# Reshaping a minibinder for a Nocardiopsis DUF4312 protein

The target was a DUF4312 family protein from Nocardiopsis: MAAVELTVEVSGSGPTRERAFAAAMAQVQARVRDRVAGVPIRIEPRDIALVRATEERRTERFLGLFLPRTRSDFALVVSVTVHVTAFRLDDVEFAVSDEHLSPIQRLLHLR

The starting design was a 73-residue helical minibinder: SKRRERLIRLIERLIRELKKQGYEHAAEFAARKLKEAEEGDDDELLFVAQFGGFFMKDDDNPELKEIAKEVLQ

In silico complex, binder last:
Amino acid sequence: MAAVELTVEVSGSGPTRERAFAAAMAQVQARVRDRVAGVPIRIEPRDIALVRATEERRTERFLGLFLPRTRSDFALVVSVTVHVTAFRLDDVEFAVSDEHLSPIQRLLHLR
Amino acid sequence: SKRRERLIRLIERLIRELKKQGYEHAAEFAARKLKEAEEGDDDELLFVAQFGGFFMKDDDNPELKEIAKEVLQ
């Protein structure tokens, strides 16, 4: 088993602050899986830092009617440090088994 | 406030369960952030709760999943 500490910078956006945060957090898990050799068993948060937070407001018109609506788009950029415990498969050698022999090959080896 | 007290109790439950399950790094992080939030506002405490809850809501442990679900409410 191997342990590694990773720091990733992720971003997310959404119509609320909570949805923007959730979108960013979902990227952390994917980034960890892409950067870690082997199979992640545990991903534990060690630190989080807010890098940037913005709110963009837009006026939208509905279905050609002149009924303006104000919408917000929240965007977060966060730096997340995680401790990852993973099982590395690339250093493992799989043994070859006689059970992979064809039926004819098996008959030739039986006594 | 009642919300602050609820969140503090939930985070304390999360820390205890994380320690019980051997998630020492996550438990250390949550404990550190809870201590920092004692001097912060309710928004900082909410971010601590949401961060911990979001990471544990998909854990295989049913007690951790339950606590994480409550934290995210």

The site combined a helical face of the target, running from R17 to R33, with neighbouring strand residues I41 to I48, V82 and H83. In the starting model, binder helix 2 and the loop before it lay along the strand, making backbone hydrogen bonds to target R42 and E44. Binder helix 3 faced a hydrophobic patch that included target F21, M25, V28 and P45. All structures and binding effects here are computed predictions, not experimental findings.

## Helix 3 and the surface around target P45

The first variant combined E to P at position 24, F to I at 47, Q to A at 50 and D to P at 60. Binder E24 had made a backbone hydrogen bond to target E44, binder F47 and Q50 had rested on target F21, and binder D60 had no lasting partner. Predicted affinity increased greatly, and all four edits were carried forward.

The binder settled into a shifted position, with its I47 against target I48 and its A50 against target F21 and M25. Binder R3 and D43 gained salt bridges to target E18 and R17, respectively. The proline at 24, which has no amide hydrogen to donate, only grazed target E44, and the one at 60 stayed clear. Smaller side chains may have let helix 3 seat more comfortably, but no single edit could be credited.

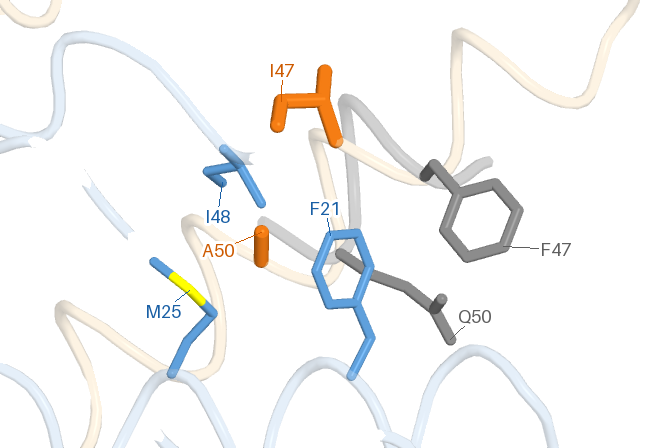
Q to A at position 50 and F to I at 47 beside target F21, M25 and I48, with old side chains gray, new ones orange and target residues blue. Each close-up shows one of several predicted models, with close polar atoms joined by dashes; only those that persist from model to model count as bonds in the text.

Next came D to E at position 43 and F to I at 51, where the aspartate had paired with target R17 and the phenylalanine had lain on target P45. Computed binding went down, and neither edit was kept. Binder E43 made no regular contact, and I51 touched target F21 instead of P45. The longer acid may have had the wrong reach for the salt bridge, although its effect was not separated from that of the isoleucine.

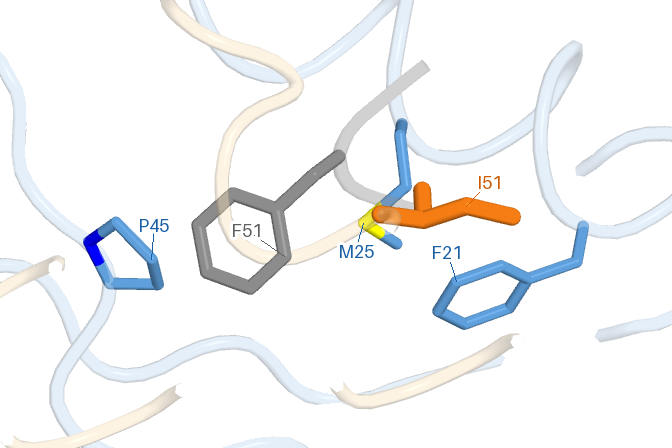
F to I at position 51, with target F21, M25 and P45.

The edits G to F at position 52 and M to F at 56 replaced residues that had not consistently reached the target. This variant was a better predicted binder and became the best design so far. Both new rings met target P45, as did binder A26 once the pose adjusted, while binder F51 regained target F21 and M25. Aromatic faces pack well against proline rings, which probably outweighed the loss of the salt bridges to target R17 and E18.

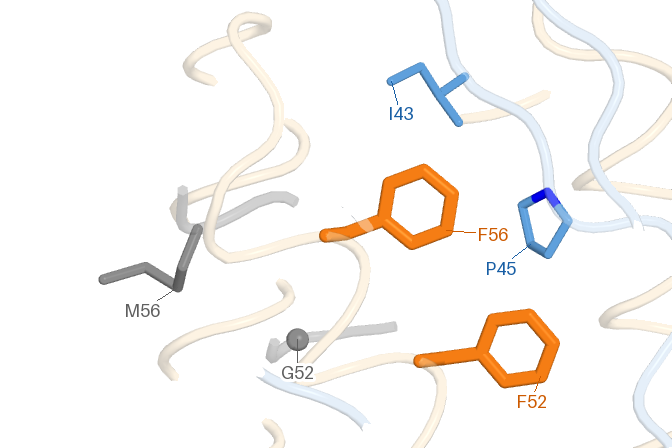
M to F at position 56 and G to F at 52, with target I43 and P45.

Binder A26 now sat against target E44 and P45, its backbone hydrogen-bonded to the glutamate. With A to V at position 26 alone, predicted affinity decreased sharply, so alanine stayed. The variant could not be placed reliably on the target. Where the backbone approaches so closely, there was probably no room for a branched side chain.

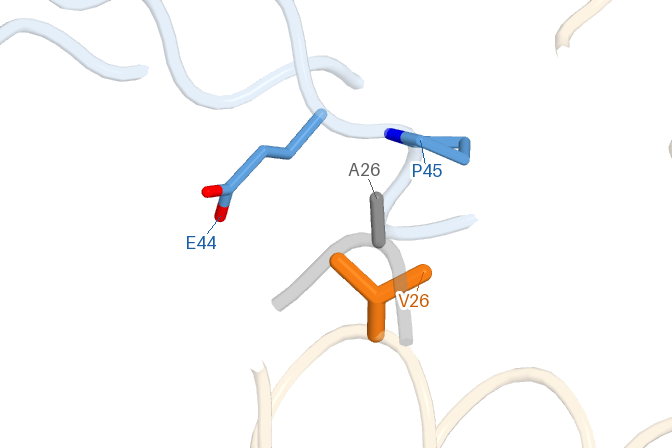
A to V at position 26, beside target E44 and P45.

Another variant paired F to Y at position 55 with F to E at 56. Binder F55 had nestled among target V28, I43, P45 and V82, with a backbone hydrogen bond to Q29, and binder F56 had covered target P45. The pair was expected to reduce affinity and was dropped. The tyrosine hydrogen-bonded to the backbone of target I43 in place of the old packing, and the glutamate found no partner. A polar bond was apparently a poor exchange for hydrophobic burial.

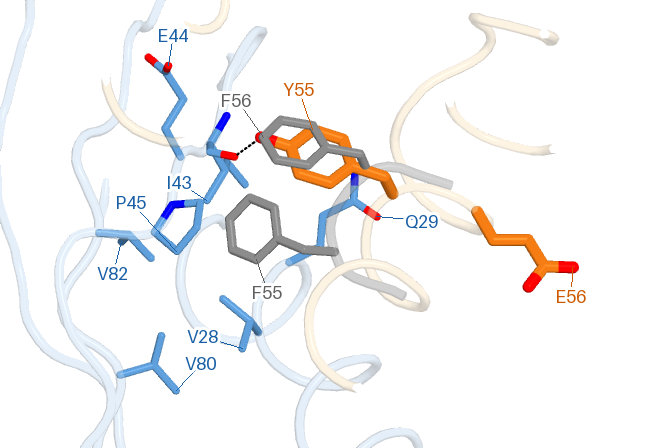
F to Y at position 55 and F to E at 56, among target residues including V28, Q29, I43, P45 and V82.

## Facing the target helix

The edit F to G at position 54 removed a ring that had pressed on target A22 and M25. Computed binding went up by a large margin, making this the best design so far. The glycine only brushed target A22, M25 and A26, but binder D43 recovered its salt bridge to target R17, and binder I47 gained packing on target R17 and E18. The bulky ring had probably propped the two helices apart. A side chain can make contacts of its own and still cost its neighbours better ones.

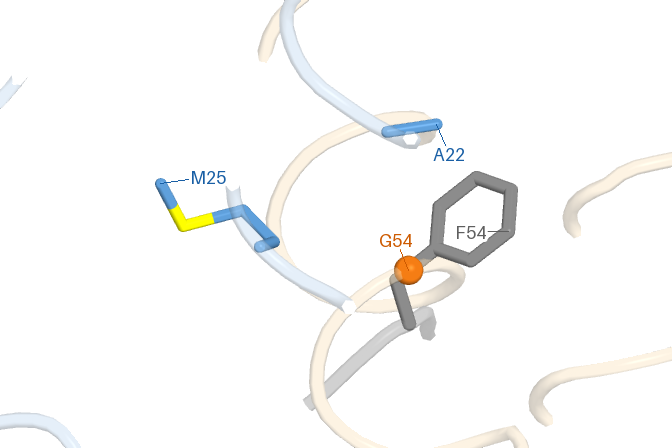
F to G at position 54, opposite target A22 and M25.

The next variant carried H to K at position 25, L to Y at 46, F to Y at 55 and F to T at 56. Binder H25 had touched target E44, R46 and H83, while binder L46 only skimmed target E18. The two phenylalanines had covered target P45, with F55 extending across the hydrophobic patch. This was a much poorer predicted binder and was set aside. No dependable bound arrangement emerged, so contacts could not explain the loss, though polar groups at 55 and 56 were again plausible contributors.

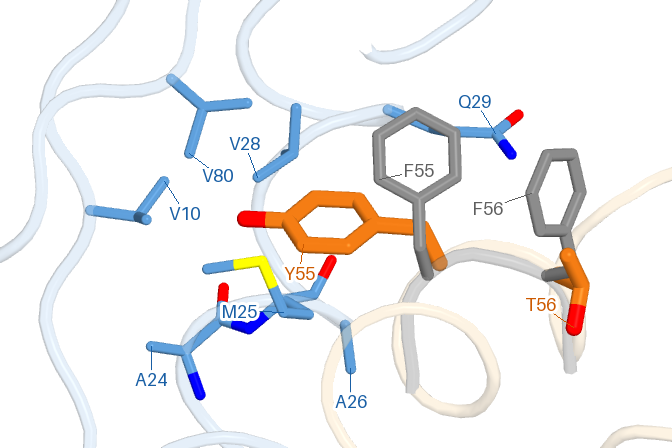
F to Y at position 55 and F to T at 56, overlaid on the earlier pose near target M25, A26, V28 and Q29.

Four edits along helix 3 followed: L to W at position 46, A to V at 50, G to L at 54 and F to M at 56. Binder A50 had fitted against target E18 and A22, and binder F56 against target P45, while the residues at 46 and 54 had lightly touched the target helix. Predicted affinity decreased steeply, and none was kept. The modelled complex was too uncertain to read. Added bulk at 46, 50 and 54 may have obstructed the close approach of the helices, and the ring at 56 was gone as well.

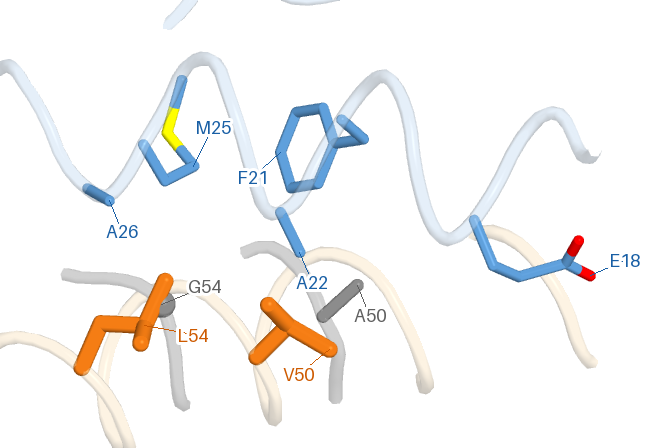
A to V at position 50 and G to L at 54, facing target E18, F21, A22, M25 and A26.

A to L at position 50 was then combined with F to K at 55, replacing the alanine beside target E18 and A22 and the ring among target M25, V28, Q29, I43, P45 and V82. Computed binding went far down, and the variant was discarded. The binder adopted a different pose, with its L50 on target E18 and F21 and its K55 just reaching target L108. The cost of burying a charge in the hydrophobic patch was a likely cause, perhaps compounded by the larger leucine.

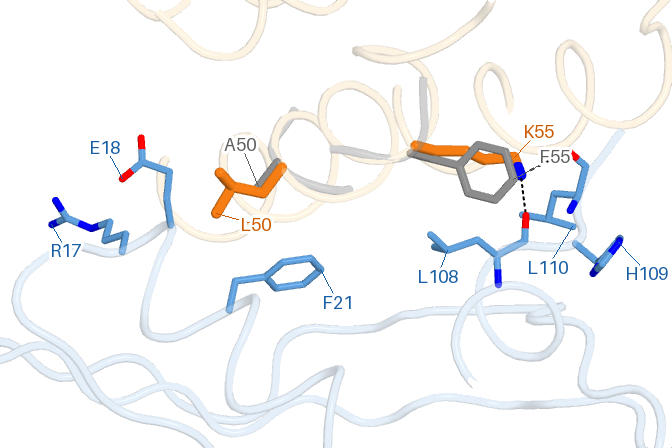
F to K at position 55 and A to L at 50, with target residues including E18, F21 and L108.

## Around the rim

K to E at position 19 reversed a charge on binder helix 1 that had no regular contact with the target. Predicted affinity was essentially unchanged, and the edit was not retained. The glutamate also stayed out of the interface, which probably explained the indifference, although binder I47 lost its packing on target R17 and E18.

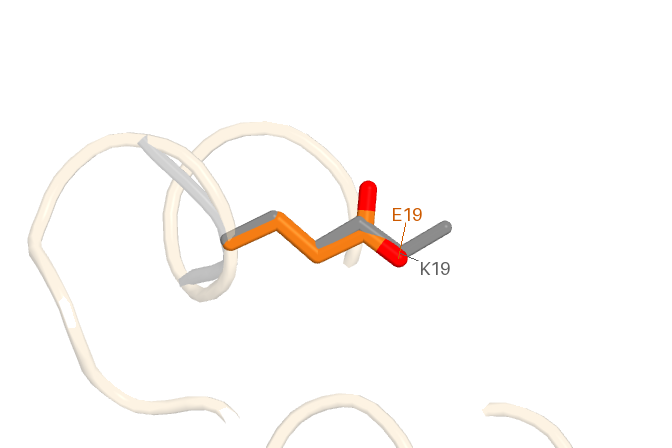
K to E at position 19, with no target residue near enough to draw.

K to H at position 57 altered a residue that had only grazed target A26. Computed binding stayed about level, and lysine remained. The histidine packed more definitely against that alanine, but a small contact at the rim seemed to add little.

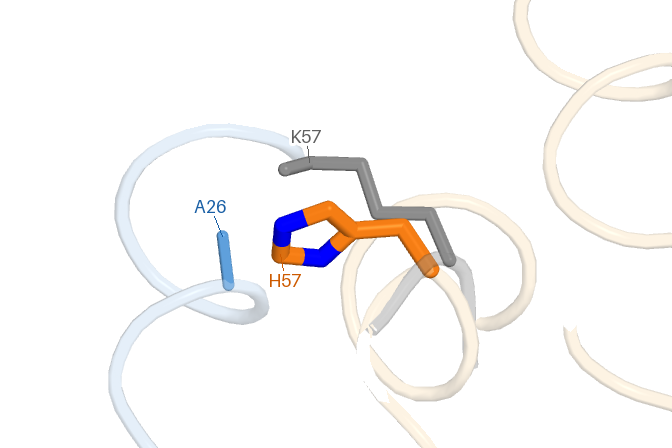
K to H at position 57, beside target A26.

## Along the strand and across the hydrophobic patch

The next variant made the edits F to R at position 29, L to F at 46, F to Y at 52 and L to A at 72. Binder F29 had lain along target P45, R46 and D47, and binder F52 on target P45. The two leucines had glancing contacts with target E18 and A22, respectively. Together the edits were expected to reduce affinity greatly, and they were dropped.

The arginine and tyrosine hydrogen-bonded to the target backbone at P45 and R46, and the new residues at 46 and 72 packed on the target helix. However, binder R29 sat near the like charge of target R46, the pose shifted, and the loop at binder G22 and Y23 lost its hold on target R42 and E44. Repulsion and the loosened loop plausibly cost more than the new contacts returned.

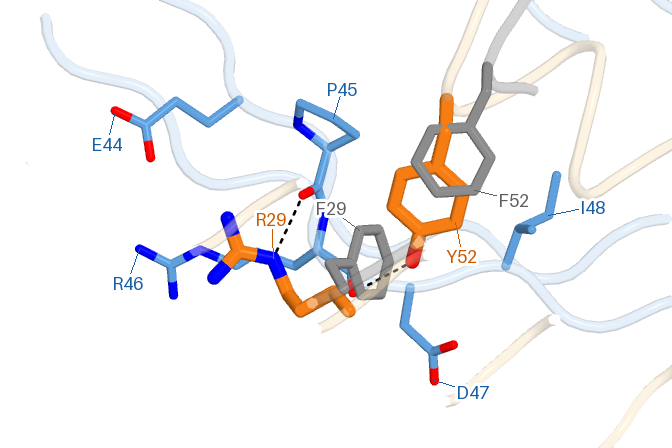
F to R at position 29 and F to Y at 52, along target E44 to I48.

A to R at position 26 came with D to E at 43, L to H at 46 and F to L at 51. The alanine had sat on target E44 and P45, the aspartate had paired with target R17, the leucine had skimmed target E18, and the phenylalanine had touched target M25 and I48. The result was a far poorer predicted binder, and it was not kept. There was no trustworthy pose to inspect, but crowding at 26 was a reasonable suspicion, since even valine had been poorly tolerated there.

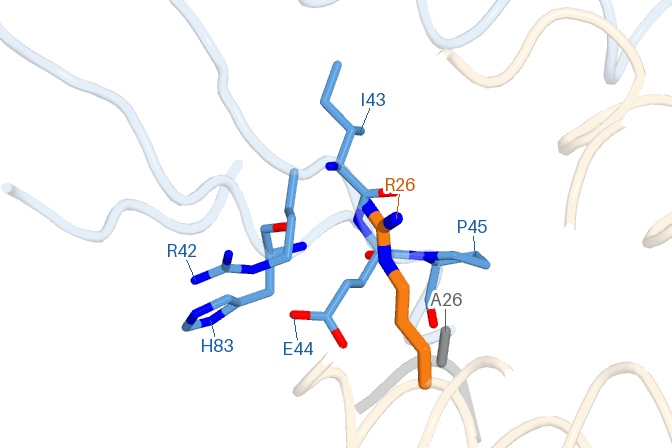
A to R at position 26, overlaid on the earlier pose near target R42 to P45 and H83.

F to Y at position 51 added a hydroxyl to the ring lying against target M25 and I48. Predicted affinity hardly moved, and the best design so far kept its phenylalanine. The tyrosine preserved those contacts and also reached target F21, suggesting that this position could accommodate a hydroxyl without giving up its packing.

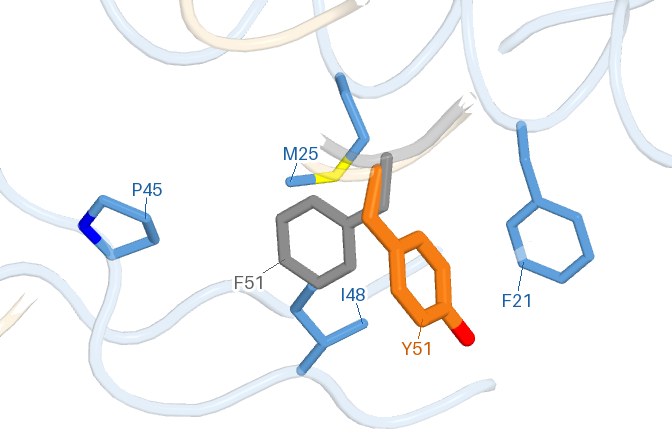
F to Y at position 51, among target F21, M25, P45 and I48.

Another variant combined Y to D at position 23, A to Y at 26, A to M at 50 and G to Y at 54. Binder Y23 had rested on target R42 and E44, binder A26 on target E44 and P45, and the small residues at 50 and 54 had faced the target helix around A22. Computed binding went down heavily, and the edits were abandoned.

In a shifted pose, binder M50 and Y54 both found target F21, and binder R32 and K33 formed salt bridges to target D47. Yet the aspartate lost touch, the tyrosine at 26 scarcely met the strand, and the backbone hydrogen bonds from binder G22 and H25 disappeared. Large residues at three close-fitting positions had probably levered the binder out of its seat.

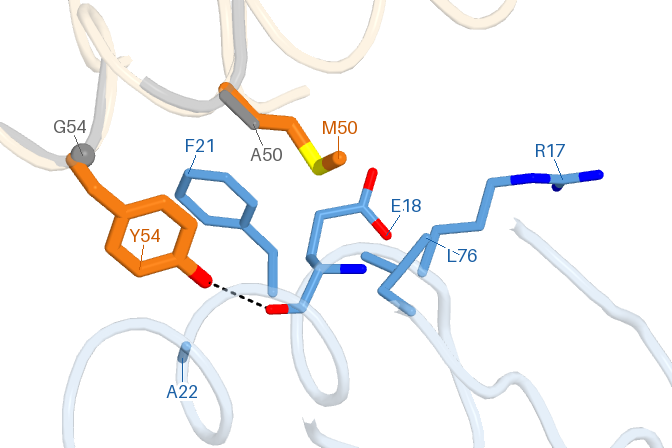
A to M at position 50 and G to Y at 54, with target R17, E18, F21 and A22.

F to W at position 29 and D to Q at 59 changed the ring on target P45, R46 and D47 and a loop residue hydrogen-bonded to target Q29. Predicted affinity decreased markedly, so both earlier residues stayed. The binder's placement was too uncertain to show why. The indole may have been too large for this stretch of strand, but the loop edit could also have contributed.

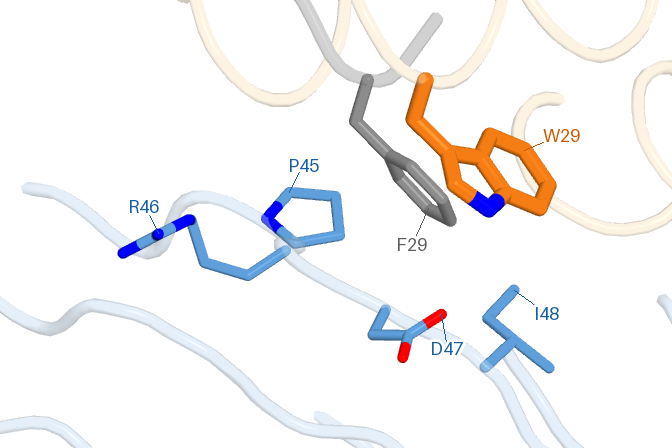
F to W at position 29, beside target P45, R46, D47 and I48.

F to E at position 29 replaced that same ring on target P45 to D47, this time with no accompanying edit. It was expected to reduce affinity severely and was rejected. The glutamate made no lasting contact, despite the nearby target R46, and binder F52 and H25 lost target P45 and H83, respectively. The phenyl ring thus seemed both to cover the strand and to support the packing around it, jobs for which a carboxylate is poorly suited.

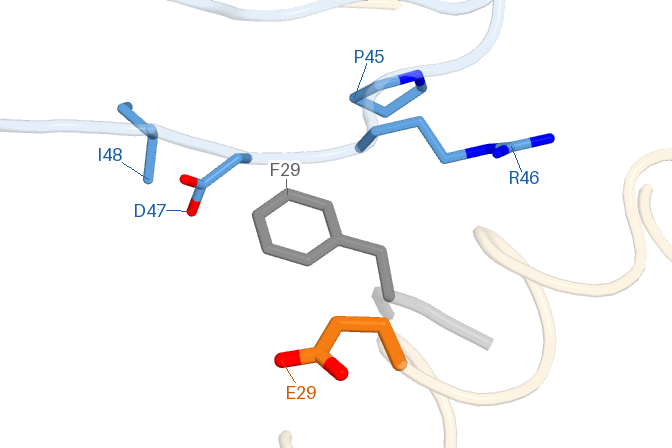
F to E at position 29, beside target P45, R46, D47 and I48.

The following variant had F to I at position 51, G to E at 54, F to M at 55 and P to D at 60. The phenylalanines had covered the hydrophobic patch, while the glycine had lightly touched target A22, M25 and A26, and the proline target Q29 and R33. It was about as good a predicted binder as the best design so far, which stayed in place.

Binder I51 packed on target F21, M25 and I48, and binder M55 on target M25, V28 and P45, keeping the backbone hydrogen bond to target Q29. The glutamate lay along target A22, M25 and A26. Nonaromatic hydrophobic residues could apparently serve at 51 and 55, and a flexible chain could fit at 54, although gains and losses among the four edits may have cancelled.

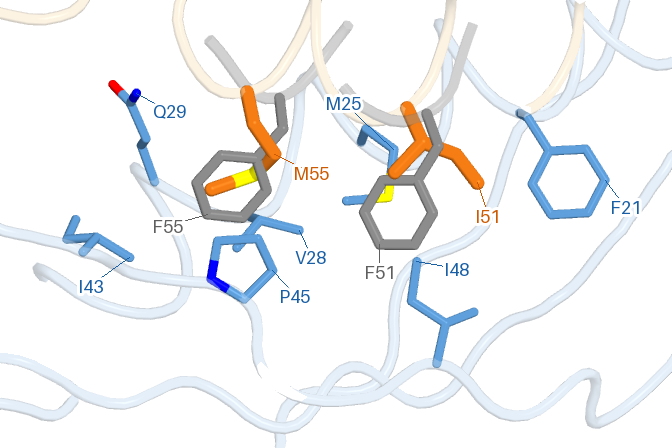
F to M at position 55 and F to I at 51, with target residues including F21, M25, V28, P45 and I48.

P to R at position 24 was combined with F to Q at 29, F to Q at 51 and L to F at 72. Binder F29 had covered target P45 to D47, and binder F51 target M25 and I48. The proline and leucine had only brushed target E44 and A22, respectively. Computed binding went down a long way, and the edits were not kept. The binder moved to another surface, with the glutamine at 29 on target F66, the one at 51 just touching target L63, and the other new residues free. Making both rings polar had probably removed much of its preference for the original site.

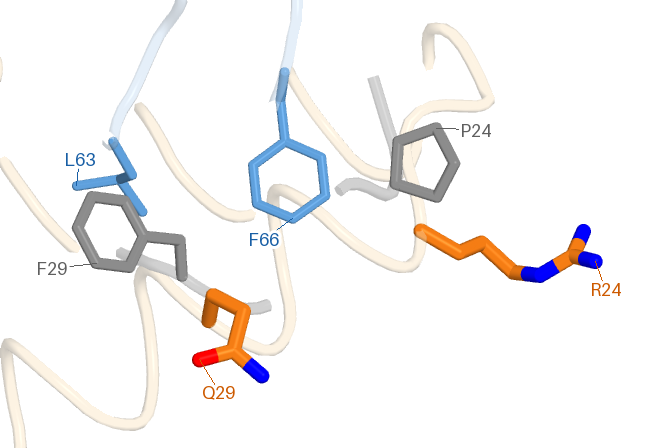
F to Q at position 29 and P to R at 24, with target L63 and F66.

## The interface as a whole

The best design overall was the one completed by F to G at position 54: SKRRERLIRLIERLIRELKKQGYPHAAEFAARKLKEAEEGDDDELLIVAAFFGGFFKDDPNPELKEIAKEVLQ

It was a far better predicted binder than the starting design, and its interface was modelled with confidence. It differed from the start in carrying P24, I47, A50, F52, G54, F56 and P60.

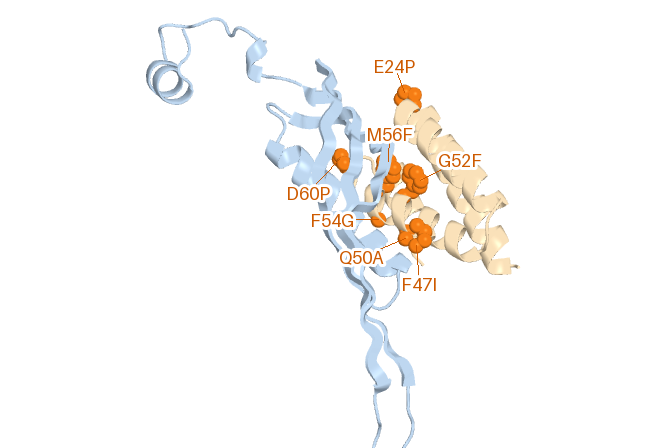
The whole final complex, with the target pale blue, the binder pale orange and side chains that differ from the start shown as orange spheres.

Along the target strand, the predictions favored a close backbone approach, with binder G22, H25 and A26 hydrogen-bonded to target R42 and E44 and binder Y23 packed alongside. They favored alanine at 26 and phenylalanine at 29, the two positions where single edits caused large predicted losses.

Over the central patch, they favored hydrophobic side chains: phenylalanines at 52 and 56 on target P45, a residue at 51 spanning target M25 and I48, and one at 55 reaching target M25, V28 and P45. Phenylalanine served at both 51 and 55. Tyrosine was tolerated at 51, as were isoleucine at 51 and methionine at 55 within one combined variant. Against the target helix, the preferred arrangement had isoleucine at 47, alanine at 50 and glycine at 54, flanked by binder D43 and D59 bonding to target R17 and Q29.

The predictions argued against added bulk at 26, a charge at 29 and an aromatic ring at 54. On the weaker evidence of combined edits, they also disfavored larger residues at 50 and polar or charged ones at 55 and 56. New hydrogen bonds and salt bridges did not make up for a binder displaced from the strand or lifted off the hydrophobic patch.